# Design review: a minibinder for an MmyB-like ligand-binding domain

The target, an MmyB-like transcription regulator ligand binding domain-containing protein from Actinomycetes: MIDHRADVLAWNRLGHALLAGHVDLDAPDTRMRPNIARMLFLDPHHRALYCDWHAKAQVTVAALHQAVARHPADPELEQLVGQLAVDSPEFARMWVRRPVRTCSYYLRELDHPVVGRVTLANETVTLPDDDQQIGLFYVRPGTSDADALTLLAQSLERRLAPGTLSRKEDAR

The starting design, an 82-residue minibinder: MSERRVRVEFPGPVRPAFVVFSSSGSSDLLKKLIEEAEEEVIKDYIRSLELTTGKDEDGRRFIELTLRTEREVITLTEREER

Computed backbone of the complex, before any changes:
């Protein structure tokens, strides 16, 4: 289910705002592309996003153990794990304990800086031909969480970037 | 001949957030698709999403994204360039 390094290749504006709104929207297009495990352990803004950070961290460490087992000679994976172990005592302790694998999270409870407490459903679609996955995150329809997400989406629609705005809807 | 399809039926109309994950260097097709779909996903509710992958008659890889909204079906396609 999970890819072996979880580098973020792309996100839509809502995905960016929900999971990494403190990071530049175009970060995946740069050499500083985000990595989910790195953000979880080393980025306080991303850490604070999860109501149950420990549960998310345990799943992530278990997935990295599986990735290492499947790809024992991958130098970039080895570097990621090594960097995390050096830079995060929590990662280092969890890595040694080898947390029990759990089911994939289908629901994630976030304490989001813009929309507040929200529960996200998650579905992941894997493309078999090149190791890409698309994570789909949404809230259950007909809930107060859905109202909060709608307000967030509307704010993003209104704030389309000025550099792109100069050529479109202002032209009249 | 070897088309693959993955369909996600949401439990009702939703606004999905997309994140694309990769572990190695790869094509930009999925990234381009979610960028093209941005206006539809931001401003409208989606009932289902379908991804279709395969190769065309020239052997070029393609990915097709179909979004079913409350009012319409939108299909977007990206192909490898050679």
């Amino acid at each position: 289910m999970i890819d072996h390094r979880a580098d973020v290749l792309a996100w839509n504006r809502l995905g960016h705002a929900l999971l990494a709104g403190h990071v530049d929207l175009d970060a995946p297009d740069t050499r500083m592309r985000p990595n989910i495990a790195r953000m979880l352990f080393l980025d306080p803004h991303h850490r604070a996003l999860y109501c149950d950070w420990h549960a998310k961290a345990q799943v992530t460490v278990a997935a990295l153990h599986q990735a290492v087992a499947r790809h024992p000679a991958d130098p970039e994976l080895e570097q990621l794990v090594g960097q995390l172990a050096v830079d995060s005592p929590e990662f280092a302790r969890m890595w040694v304990r080898r947390p029990v694998r759990t089911c994939s999270y289908y629901l994630r409870e976030l304490d989001h800086p813009v929309v507040g407490r929200v529960t996200l459903a998650n579905e992941t679609v894997t493309l078999p031909d090149d190791d890409q996955q698309i994570g789909l995150f949404y809230v259950r329809p007909g809930t107060s969480d859905a109202d909060a997400l709608t307000l967030l989406a509307q704010s993003l629609e209104r704030r389309l970037a000025p550099g792109t705005l100069s050529r479109k809807e202002d032209a009249r | 001949m070897s088309e693959r399809r993955v369909r996600v039926e949401f439990p009702g109309p939703v606004r999905p957030a997309f994140v694309v994950f990769s572990s190695s260097g790869s094509s930009d097709l999925l990234k381009k698709l979610i960028e093209e779909a941005e206006e539809e996903v931001i401003k409208d509710y989606i009932r289902s999403l379908e991804l279709t992958t395969g190769k065309d008659e020239d052997g070029r890889r393609f990915i097709e994204l179909t979004l079913r909204t409350e009012r319409e079906v939108i299909t977007l396609t990206e192909r490898e360039e050679r």

The binder's strand 2 runs between two target segments, forming backbone hydrogen bonds with target D7–N12 and Q133–F137. The preceding loop lies against target Y138 and P141, while the binder's helix 1 reaches from target L127 past R13 to A153 and E157. All structures and binding outcomes here are computed, and nothing has been measured.

Residues belong to the binder unless marked as the target's.

## Trial 1

Together, F10→Y, A17→K, V19→N and S22→N are predicted to weaken affinity greatly relative to the starting design. The variant has no reliable bound position, so its contacts are unknown. Originally, A17 rests against target L14 and F137, and V19 against target V8 and F137. Charged or polar groups probably suit these hydrophobic surroundings poorly, although no mutation is tested separately.

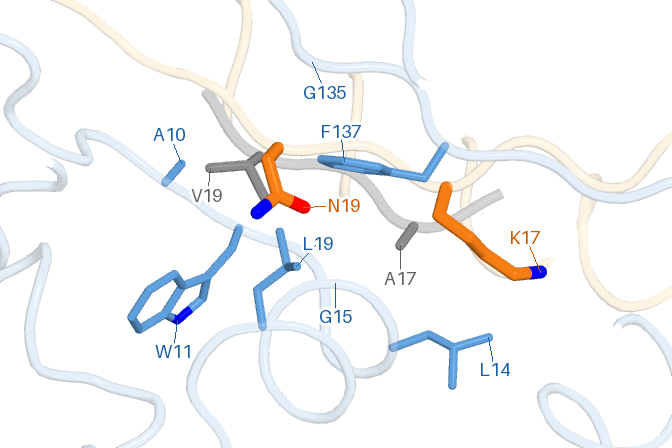
V19→N and A17→K, with old side chains in gray, new ones in orange, and target residues including L14, G135 and F137 in blue. These views use one predicted model apiece and draw its polar contacts as dashes; only those that persist from model to model count as bonds in the text.

## Trial 2

Our model suggests that V14→Y, S22→K, E38→N and I42→H severely hinder recognition of the target. N38 touches target N12 but lacks the glutamate's salt bridge and hydrogen bond to target R13. H42 loses target A153 and E157, and K22 no longer pairs with the backbone of target D7. Y14 still meets target Y138, so the damage may lie mainly in the helix and strand.

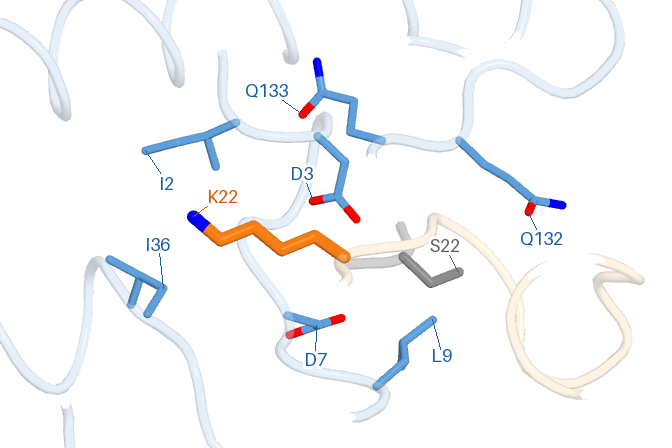
S22→K near target D7, L9, Q132 and Q133.

## Trial 3

With the starting design still the baseline, K31→E and E38→S lower predicted affinity. E31 lies against target L9 and A10, but the charge reversal removes the salt bridge to target D29. The short, neutral S38 only grazes target R13. Lost charge pairing is a plausible cause, with each mutation's share unknown.

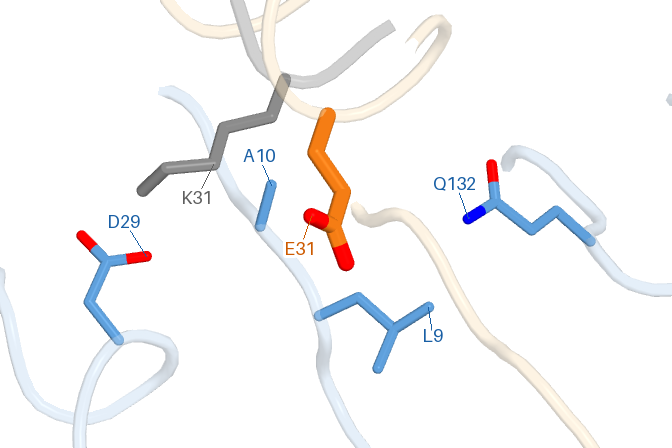
K31→E beside target L9, A10 and D29.

## Trial 4

Due to L30→Y, E39→R, K43→I and R61→Q, the modelled interaction is badly undermined. Y30 keeps target L127 but exchanges the hydrophobic target I134 for Q132. Neutral Q61 cannot replace the arginine's salt bridges to target D129 and D130. Positions 39 and 43 have little contact before or after, making the other mutations likelier causes.

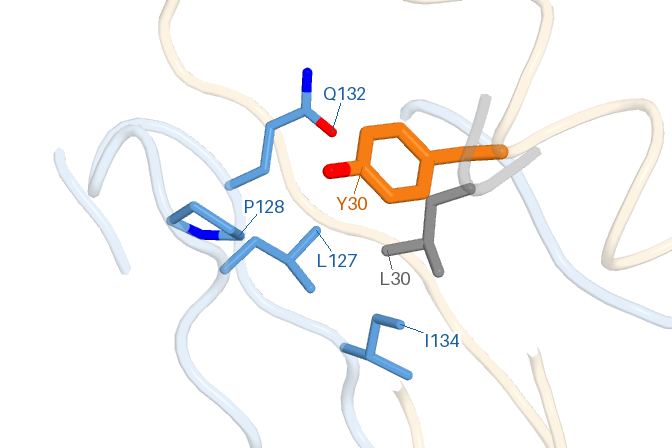
L30→Y among target L127, Q132 and I134.

## Trial 5

R4→K and S23→A leave predicted affinity about where it was. K4 stays against target P128 and adds a salt bridge to target D129. Without the serine hydroxyl, A23 loses a hydrogen bond to target H4, though its backbone still bonds to target R5. Gain and loss may cancel, and the starting design is kept.

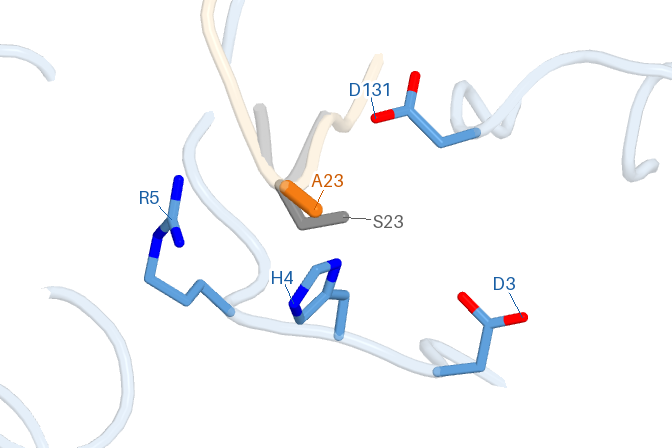
S23→A near target H4, R5 and D131.

## Trial 6

The model suggests that V14→T, F18→W, E38→D and L51→K sharply hinder recognition. F18 makes backbone hydrogen bonds with target N12 and covers target I134 and L136, whereas W18 merely leans on target N12. The larger ring may push the strand out of position. T14 loses target P141, and K51 brings a charged side chain against hydrophobic target L127. D38 preserves the links to target R13.

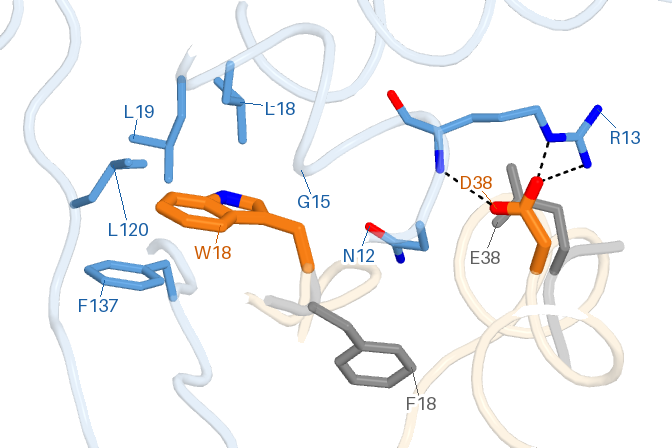
F18→W and E38→D with target N12, R13 and F137.

## Trial 7

Against the starting design, E38→D and I42→L raise predicted affinity. The shorter acid retains the salt bridge to target R13 and the hydrogen bond to its backbone, and also meets target N12. L42 keeps target A153 and E157 while reaching target R13 and L156. The helix appears to fit more snugly, though either mutation could be responsible. Both are carried forward in the best design so far.

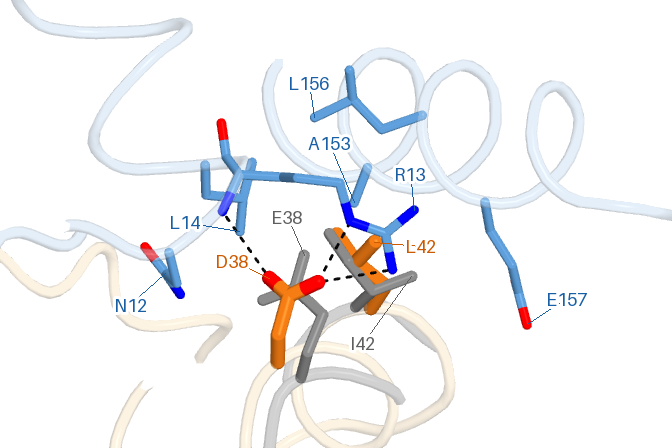
E38→D and I42→L with target N12, R13, A153, L156 and E157.

## Trial 8

With F10→K and E39→Q, the computed interaction is undermined. Q39 replaces an acid lying close to acidic target E157 and forms hydrogen bonds to target R13 and E157, which looks favorable. However, K10 keeps only target Y138, where phenylalanine also touches target L136. Losing the aromatic ring may outweigh the new polar contacts.

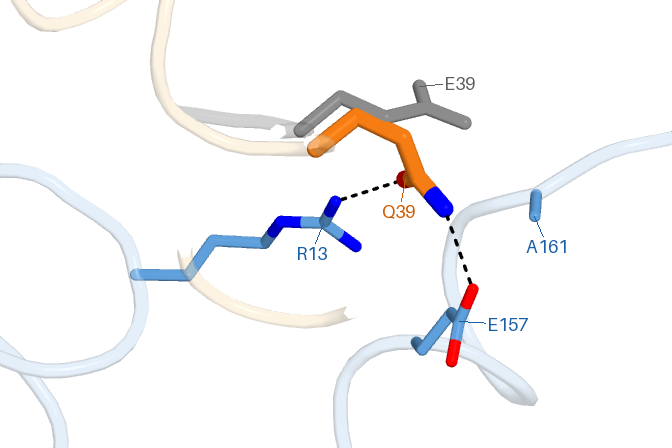
E39→Q near target R13, E157 and A161.

## Trial 9

P11→D, P16→Y, L42→K and R61→Q are expected to weaken affinity greatly. K42 gives up the leucine's whole patch, including target A153 and L156. Y16 loses the backbone hydrogen bond to target N12, and Q61 the salt bridge to target D130. D11 trades contact with target Y138 and P141 for a backbone hydrogen bond to target R140, apparently too little to offset such widespread losses.

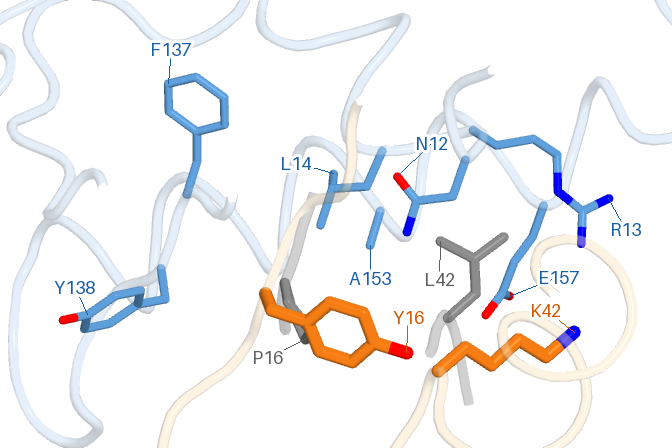
L42→K and P16→Y with target N12, R13, Y138, A153 and E157.

## Trial 10

Our model suggests that G12→V and V19→R strongly hinder recognition. R19 retains the valine's contacts and extends to target L19 and I36, but these neighbors are hydrophobic, so the extra reach probably buries a charge. V12 settles against target P141 as P13 and V14 lose it, suggesting a disturbed loop as well.

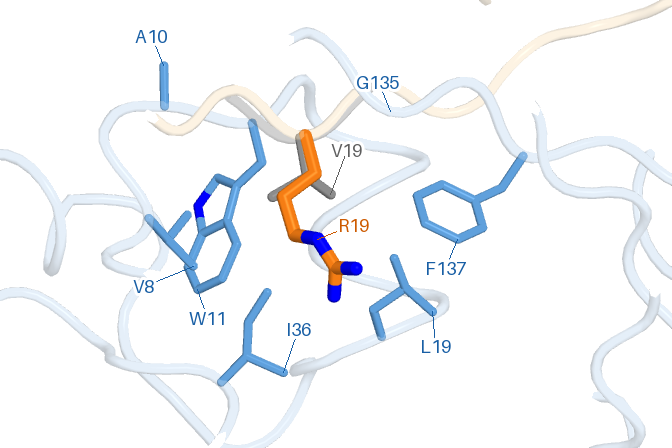
V19→R among target V8, L19, I36 and F137.

## Trial 11

With the best design so far as the baseline, F10→L and L30→W lower predicted affinity. L10 holds target Y138 but loses target L136. W30 keeps target L127, adds target I134 and hydrogen-bonds to target Q132, while S27 loses its own bond to that glutamine. The tryptophan's gains are thus partly an exchange, and may not cover the loss of F10.

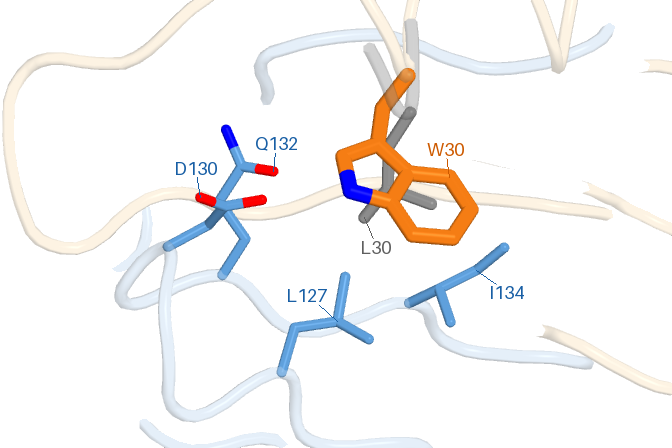
L30→W beside target L127, Q132 and I134.

## Trial 12

After S23→Y and Y45→F, the modelled interaction is essentially undisturbed. Y23 loses hydrogen bonds to target H4 and D131 but lies against both, and reaches target D74. F45 lacks the hydroxyl that bonds to target T150. These bonds seem dispensable, or else the new packing compensates. Neither mutation is kept.

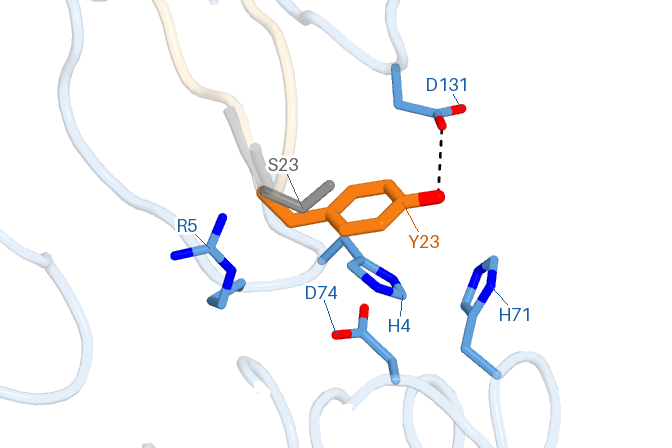
S23→Y near target H4, R5, D74 and D131.

## Trial 13

V8→P, P16→N, F18→N and D38→M weaken predicted affinity by a large margin. No dependable complex emerges, so only the old contacts offer clues. N18 removes a hydrophobic side chain from target I134 and L136, and M38 removes the charge facing target R13. Proline, which lacks a backbone hydrogen-bond donor, may also disrupt strand 1.

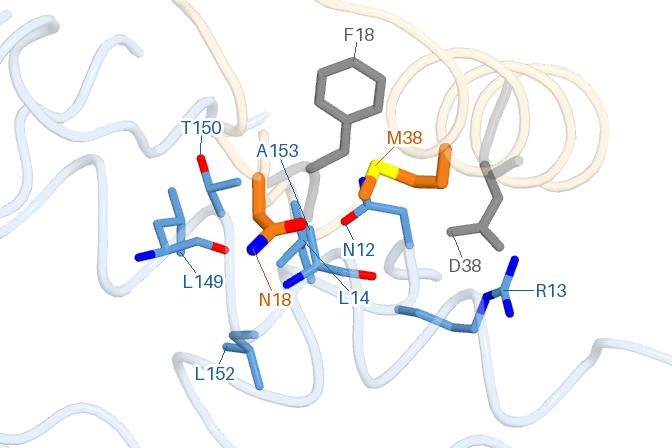
F18→N and D38→M laid onto the earlier design's pose, with target N12, R13, L14 and A153.

## Trial 14

The model suggests that F10→L and D38→V hinder recognition. Here L10 touches both target L136 and Y138, although V8 loses target L136. V38 has no stable contact, giving up the aspartate's hold on target N12 and R13. The missing acid is a likely cause, but F10→L also appears in trial 11 and may contribute.

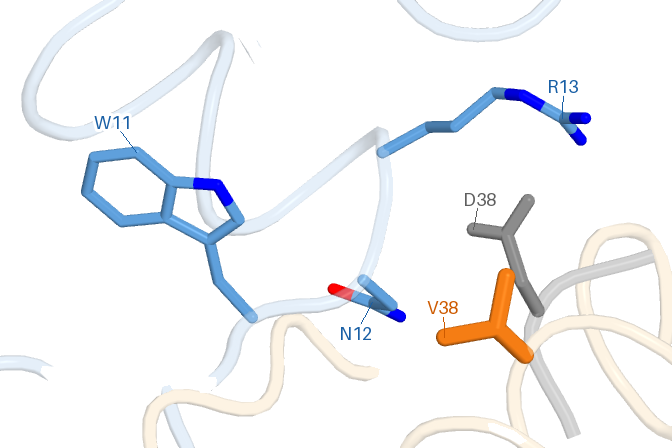
D38→V beside target W11, N12 and R13.

## Trial 15

Relative to the best design so far, P16→V, F18→I, F21→H and S22→G raise predicted affinity. All four positions keep their backbone hydrogen bonds. V16 adds contact with target L136, and I18 retains target N12, I134 and L136. H21 keeps target A6 and exchanges target I2, V8 and I36 for packing against Q133, while G22 loses target L9. The contacts alone do not explain the gain, though valine and isoleucine favor extended backbones and may support the pairing. All four mutations are kept.

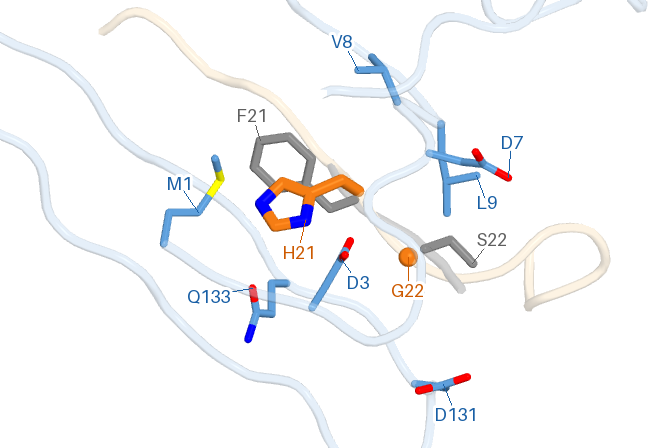
F21→H and S22→G near target D7, V8, L9 and Q133.

## The final design and what the target favors

The best design overall carries P16→V, F18→I, F21→H, S22→G, E38→D and I42→L. It has a confidently modelled interface and is predicted to bind far better than the start.

Final sequence: MSERRVRVEFPGPVRVAIVVHGSSGSSDLLKKLIEEADEEVLKDYIRSLELTTGKDEDGRRFIELTLRTEREVITLTEREER

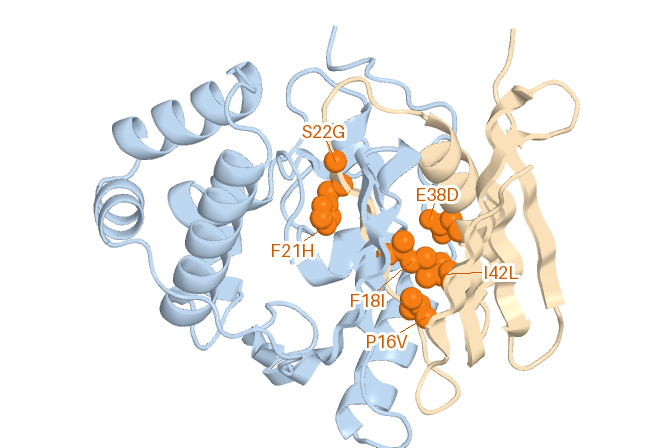
The final complex, with the target in pale blue, the binder in pale orange and side chains that differ from the start as orange spheres.

The predictions favor a strand at positions 17–22 whose backbone pairs with both target segments. Its core is compact and hydrophobic: A17 and V19 toward target F137, I18 toward target I134 and L136, and V20 toward target L9 and A10. Nearby, they favor phenylalanine at 10 against target L136 and Y138.

On helix 1, they favor an acid at 38 for target R13 and an aliphatic side chain at 42 near target A153 and L156, with D38 and L42 the best pair tried. L30 and the positive charges of K31 and R61, facing target D29 and D130 respectively, also seem worth keeping. Positions 4, 23 and 45 appear more tolerant.

Designs fare worse in the predictions with charged or polar residues at 17–19 or 42, tryptophan at 18, large aromatics at 30, or no acid at 38. Every trial combines mutations, so these preferences for individual positions remain inferences.